Biochemist: The site is a mostly helical surface where greasy side chains lie among acids, amides and arginines. How does a small protein cover the nonpolar parts without stranding polar groups that water would otherwise satisfy? The target is a predicted nucleic acid-binding protein from Nitrobacteraceae that contains a PIN domain.

Target sequence: MIVLDASMAISWLLNEPGFSASELNEVLATNRVTVPAHWPVEIGNALLMAVRRKRIDPGRLAQISAELARLDVAIEPPIEMDELFALIEFSENQGLTLYDAAYVHLSMTSHSTLATLDEAMRQAATRLRISILPI

Starting 70-residue minibinder: NRVIIPAQELYPLVWKLYKKMFKPGFTEKLKEEARKVINEIEDDIAKSDDPDNVSIKRSTYERLLKLLNQ

A model of the two together, with the target as the first chain:
Amino acid sequence: MIVLDASMAISWLLNEPGFSASELNEVLATNRVTVPAHWPVEIGNALLMAVRRKRIDPGRLAQISAELARLDVAIEPPIEMDELFALIEFSENQGLTLYDAAYVHLSMTSHSTLATLDEAMRQAATRLRISILPI
Amino acid sequence: NRVIIPAQELYPLVWKLYKKMFKPGFTEKLKEEARKVINEIEDDIAKSDDPDNVSIKRSTYERLLKLLNQ
Repeated sequence: MIVLDASMAISWLLNEPGFSASELNEVLATNRVTVPAHWPVEIGNALLMAVRRKRIDPGRLAQISAELARLDVAIEPPIEMDELFALIEFSENQGLTLYDAAYVHLSMTSHSTLATLDEAMRQAATRLRISILPI
Repeated sequence: NRVIIPAQELYPLVWKLYKKMFKPGFTEKLKEEARKVINEIEDDIAKSDDPDNVSIKRSTYERLLKLLNQ
């Protein structure tokens, strides 16, 4: 299982300059993807901003939708209220935003590799001995 | 002395303690103890040579289990 950070997913989908897709492509060939419940909104917002800023043509959204469907992403259920404050506590301990902490927490409890370029998430994962991508 | 425990078994127990801290009946005094135990476990995780089998202090592990039974 791979927990895929939305920003890294966008870099991969859009083939952004400087992004090396080779390691992620290899792992995706043999692994399923799981993500926190807020992941679709993060993806949607990033695509919306990319269209507004003319980074992509709106006509590409159908192609991107098909690419996302092929990933067969498992979206975790929304956190329950009795988990919210636990996640806040975890976020404080790791020095992360709540949204970023949700990725690290999911990687921890599902024993999954965390795919992210975000340095703060990578540092937290390393401290918790969670495997990260890229290596 | 130390306990060697699979990460797959340890991490769910730690998360269970995070959740328990905010359940009714978990006093502020128990929350303070839980934070200390969590910090000690996470420090031991960070120092572990084997990411799949974590070495933690036996006393820390016993305190974890005790808190989970509160």

Structural biologist: The structures and changes in binding described here all come from calculation, not measurement. The binder's first helix lays Y11, W15, Y18 and F22 along a target surface that includes F85, A86, F90, H105 and M108. Its second helix offers R35 to the target's E89 and runs past R127, L128 and R129. Every residue we number above 70 belongs to the target, and the rest to the binder.

Biochemist: What does A7I do in the opening round?

Structural biologist: It is expected to enhance affinity and becomes the incumbent. Alanine, on the first helix, only grazes the target's H111, whereas isoleucine reaches M108, a good nonpolar partner. The binder's Y11 also trades a hydrogen bond to the L128 backbone for one to H105, and settles against H105 and F90. The benefit may come from both the added packing and that adjustment.

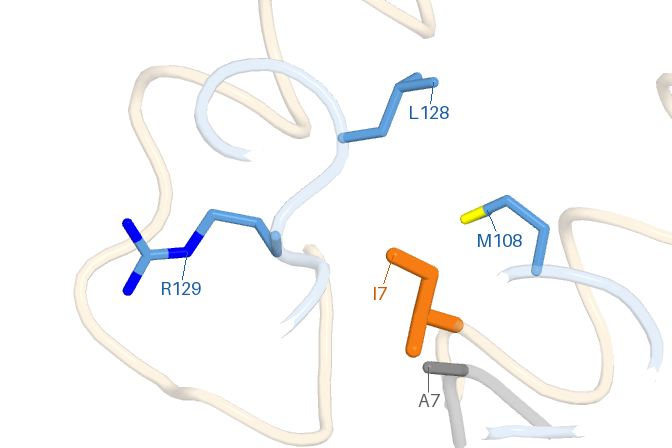
A7I near target M108, L128 and R129, with the old side chain gray, the new one orange and target residues blue. Each close-up shows one of several predicted models, with close polar atoms joined by dashes; the text goes by what most predictions agree on, which may be fewer bonds.

Biochemist: Starting from that incumbent, what about I7Y+I45Y?

Structural biologist: The pair ranks far lower. Y7 still meets M108, while Y45, on the second helix, stays against R129 and adds a backbone hydrogen bond to it but leaves L128. Although the binder's E42 gains a bond to N93, Y11 loses F90, F22 loses A86, and A46 loses its backbone bond to R127. The rings may unseat both helices, but I cannot divide the blame.

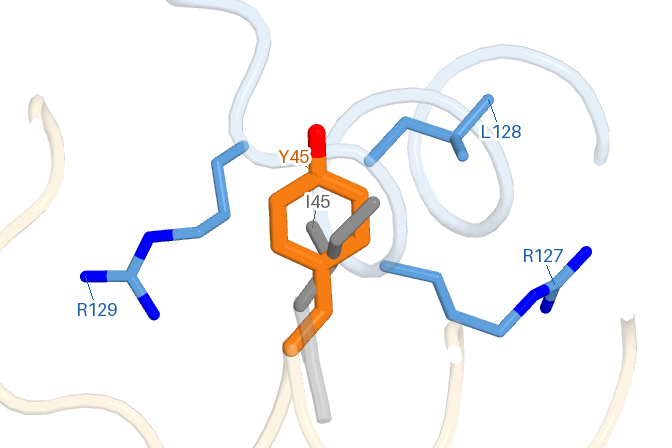
I45Y with target R127, L128 and R129.

Biochemist: And W15F, within the first helix?

Structural biologist: The calculation strongly disfavors it. In the incumbent, tryptophan lies against the target's A86, L87, F90 and H105 and hydrogen-bonds to E83. Phenylalanine touches E83, A86 and H105, but has no ring NH to donate and no longer reaches L87 or F90. A new contact from the binder's K19 to A86 apparently cannot replace the indole's breadth and polarity.

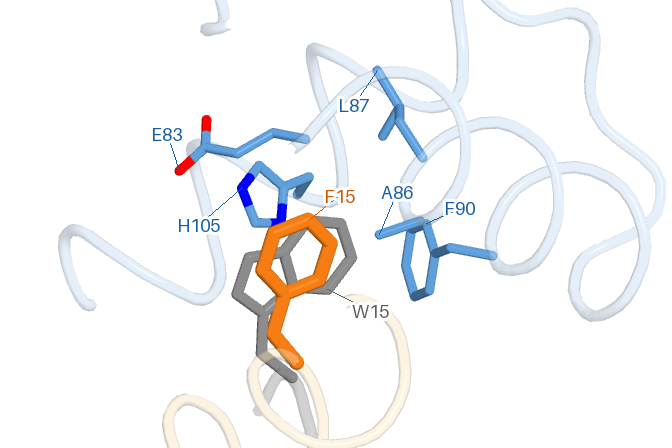
W15F with target E83, A86, L87, F90 and H105.

Biochemist: How does I7F fare?

Structural biologist: It is expected to reduce affinity sharply. Like isoleucine, the ring contacts M108, yet the binder's Y11 comes away from F90, as it does in the variant carrying Y7. I infer that a bulky aromatic here disturbs the seating of Y11, so being hydrophobic is not enough.

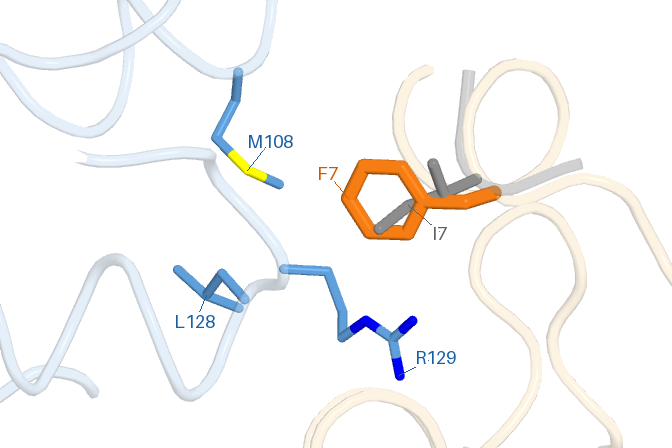
I7F with target M108, L128 and R129.

Biochemist: What comes of E42D+A46M on the second helix?

Structural biologist: The ranking is essentially unchanged, so the incumbent stays. The shorter acid keeps the hydrogen bond to the target's Q94 and adds one to N93, but gives up L128. Methionine rests against R127 without alanine's backbone bond to it. The target's A86 also loses F22 and gains K19. These gains and losses may simply cancel.

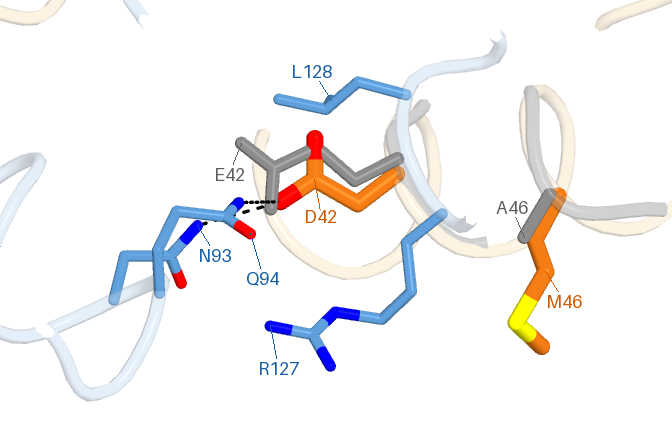
E42D+A46M with target N93, Q94, R127 and L128.

Biochemist: Where does F22L+E42S land?

Structural biologist: Far lower in the ranking. F22, late in the first helix, spans the target's F85, A86 and E89, while leucine retains only F85. Serine just brushes N93 and Q94, without glutamate's hydrogen bond or L128 contact. Y11 leaves T109 and A46 leaves R127, despite new bonds from N39 to N93 and the I45 backbone to R129. Either shortened side chain could be responsible.

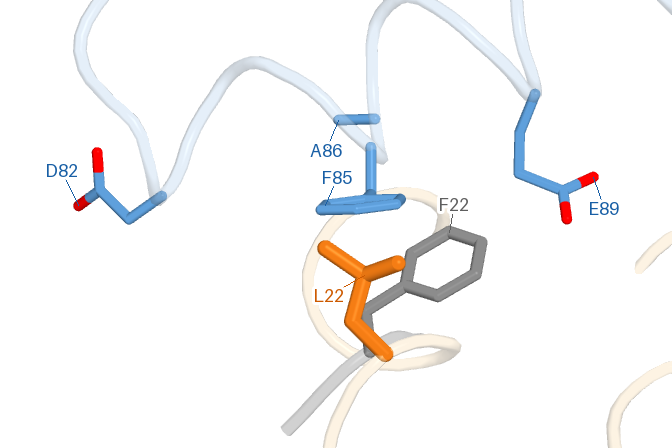
F22L with target D82, F85, A86 and E89.

Biochemist: What does the calculation make of Q8R+S48A?

Structural biologist: It favors the pair, which joins A7I in the new incumbent. R8, on the first helix, lies against the target's H111 as glutamine did. In the loop after the second helix, serine has only a marginal contact with R129, whereas A48 hydrogen-bonds to it through the backbone. The backbones of I45 and A46 now bond to R129 too, and I7 contacts it while I45 stops packing there. Main-chain carbonyls are good partners for arginine, so that network is a plausible cause, though neither mutation is tested alone.

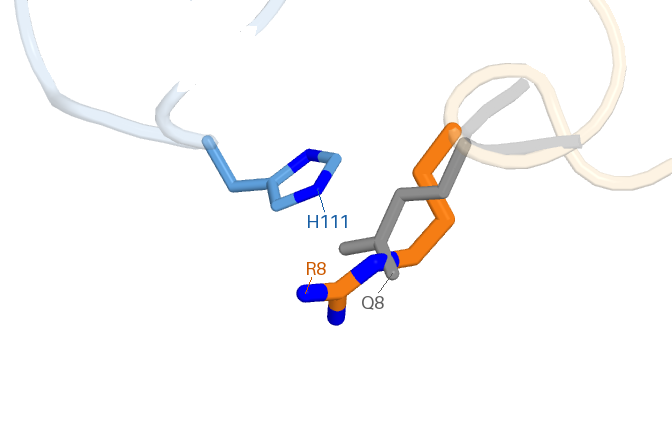
Q8R with target H111.

Biochemist: With those carried forward, what about L30N?

Structural biologist: Predicted affinity stays about level, and the mutation is not kept. This position on the second helix makes no lasting contact with the target as either leucine or asparagine, which probably explains why the change in polarity matters so little.

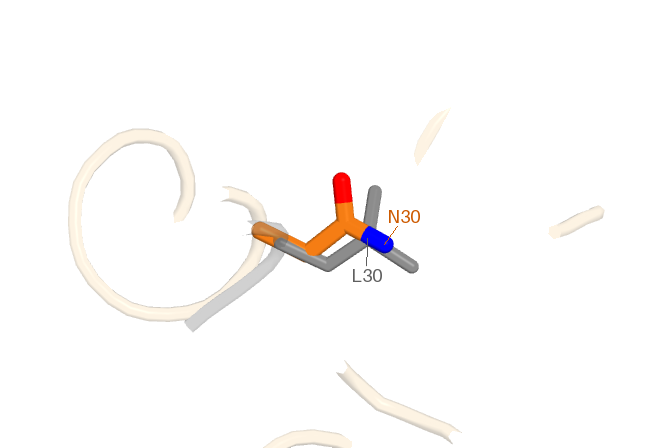
L30N, with no target residue near enough to draw.

Biochemist: And the combination R8Y+F22L?

Structural biologist: It is heavily disfavored by the calculation. Tyrosine keeps the contact with the target's H111 but removes a positive charge. L22 again holds F85 while letting go of A86 and E89, and the binder's W15 gains packing against E83. The recurring loss makes leucine a suspect, without clearing tyrosine.

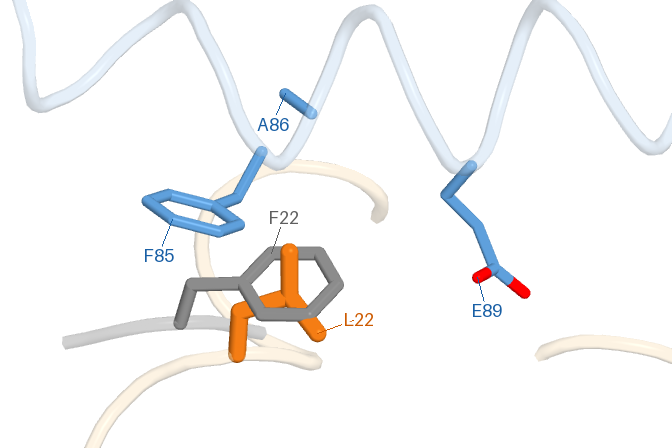
F22L with target F85, A86 and E89.

Biochemist: What happens with F22K+A46G?

Structural biologist: That design ranks far lower, and its placement on the target is too uncertain to assign contacts. In the incumbent, F22 covers F85, A86 and E89, while A46 rests on R127 and makes backbone bonds to R127 and R129. Lysine would put a charge on a partly nonpolar patch, and glycine could loosen the second helix, but both explanations are conjecture.

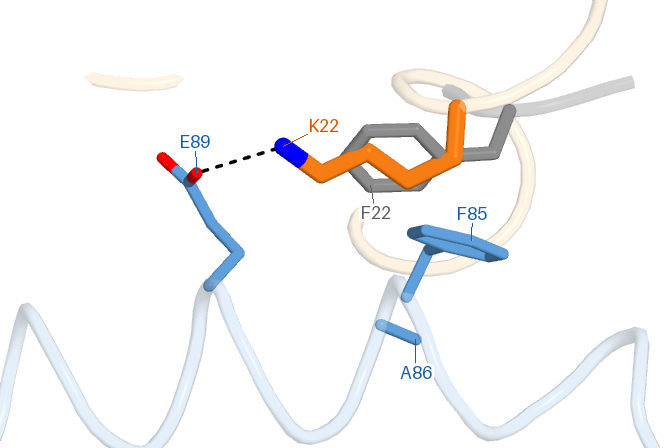
F22K with target F85, A86 and E89.

Biochemist: Does I4T change anything?

Structural biologist: The calculation is indifferent, so isoleucine remains. Position 4 lies in the binder's first strand, where neither residue engages the target consistently. Threonine preserves the beta branching that suits a strand, which may make the swap easy to absorb.

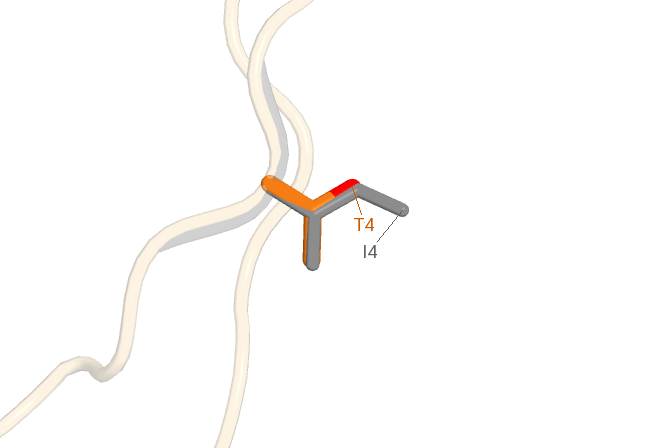
I4T, with no target residue within drawing range.

Biochemist: How about the first-helix neighbors, M21L+F22I?

Structural biologist: They are expected to reduce affinity. L21 preserves methionine's contact with the target's E89, but I22 touches only F85, dropping A86 and E89. The binder's N39 gains a hydrogen bond to N93. Isoleucine, like leucine, seems unable to cover what the flat ring covers, although M21L may contribute.

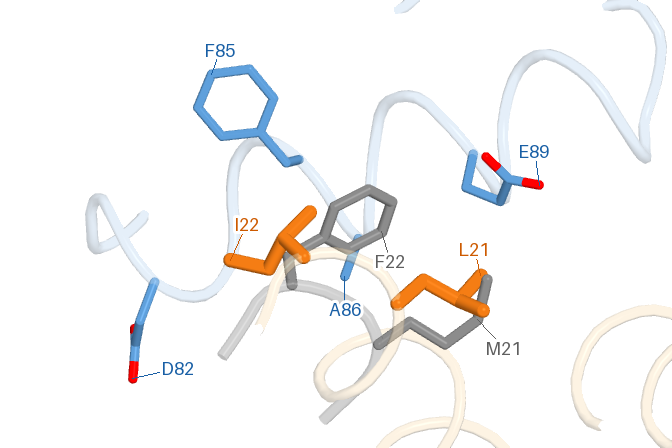
M21L+F22I with target D82, F85, A86 and E89.

Biochemist: What is the verdict on A48W in the loop?

Structural biologist: It ranks lower than the incumbent. The backbone hydrogen bond to the target's R129 survives, and the binder's I45 even regains its packing there, so the contacts do not explain the decline. The indole itself finds no new partner.

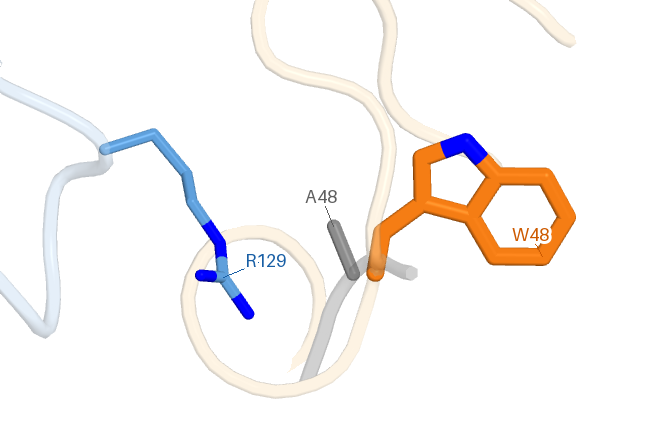
A48W with target R129.

Biochemist: And R8F+I45L, one on each helix?

Structural biologist: A large reduction in affinity is expected. F8 takes over the contact with the target's H111. L45 keeps L128 but packs against R129 instead of bonding to it through the backbone. E42 gains a bond to N93 and contact with L128, yet Y11 loses F90 and A46 loses both its packing and its bond with R127. Altered branching at 45 might shift the helix, but the ring at 8 could matter as well.

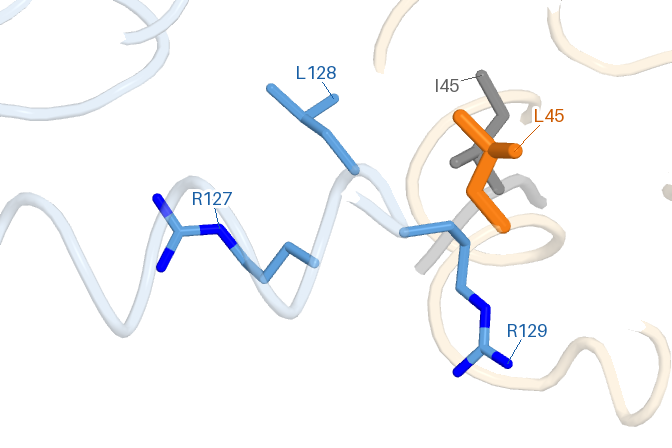
I45L with target R127, L128 and R129.

Biochemist: What follows from K47N, at the end of the second helix?

Structural biologist: It ranks about the same and is not adopted. Lysine skims the target's R129, and asparagine has no persistent partner. The backbone bonds from I45 and A46 to R129 disappear without an evident penalty, which cautions against crediting those particular bonds for the earlier gain.

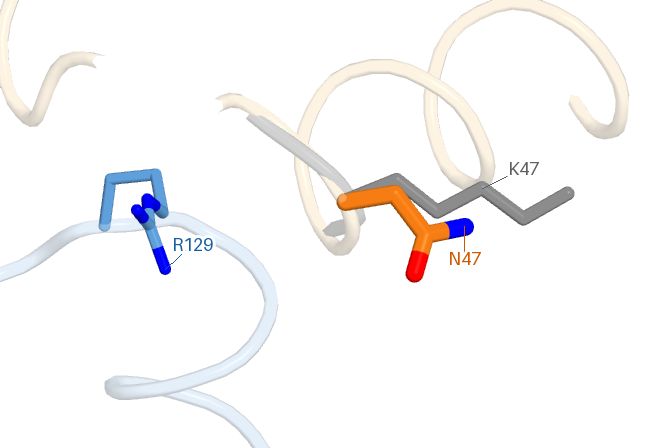
K47N with target R129.

Biochemist: And D52N?

Structural biologist: It is neither favored nor disfavored, and the incumbent stands. Both side chains at this binder loop position stay essentially clear of the target, so removing the charge presumably has little to act on.

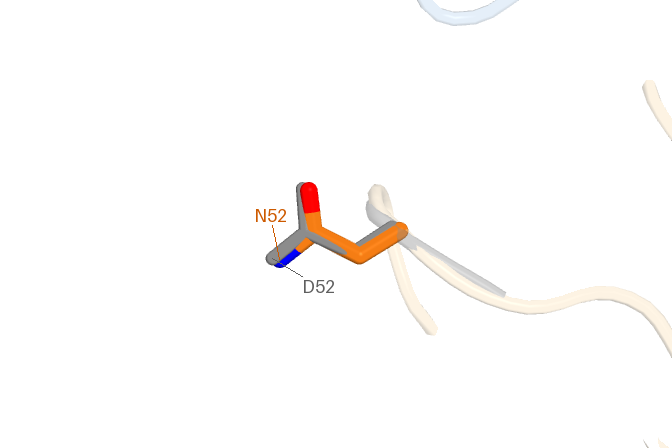
D52N, with no target residue close enough to show.

Biochemist: Which design is best overall?

Structural biologist: The one carrying A7I+Q8R+S48A. It ranks far higher than the start, and its interface is predicted with confidence.

Final sequence: NRVIIPIRELYPLVWKLYKKMFKPGFTEKLKEEARKVINEIEDDIAKADDPDNVSIKRSTYERLLKLLNQ

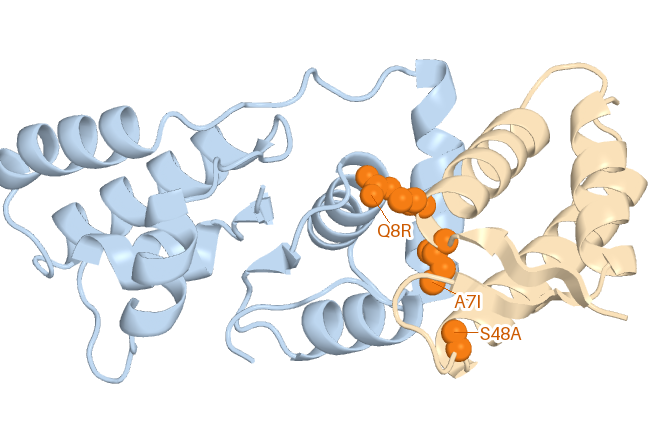
The final complex, with the target pale blue, the binder pale orange and side chains that differ from the start as orange spheres.

Biochemist: So what does this target want from a binder?

Structural biologist: The predictions favor an aromatic face on the first helix. The clearest case is W15, whose indole covers the target's A86, L87, F90 and H105 while bonding to E83. Y11 and Y18 both meet F90 and hydrogen-bond to H105 and N93, respectively, though neither is varied. F22 spans F85, A86 and E89, and every design replacing it ranks lower, always with another mutation present. Position 7 does best with isoleucine among the residues tried.

Around that core, the favored design pairs R35 with the target's E89, E42 with Q94 and R8 with H111. I45 rests on L128, and small residues at 46 and 48 present their backbone to R127 and R129. The predictions argue against aromatics at 7, phenylalanine at 15 and tryptophan at 48. Less certainly, since the mutations come in pairs, they also argue against rings at 8, replacing I45, and losing the ring at 22.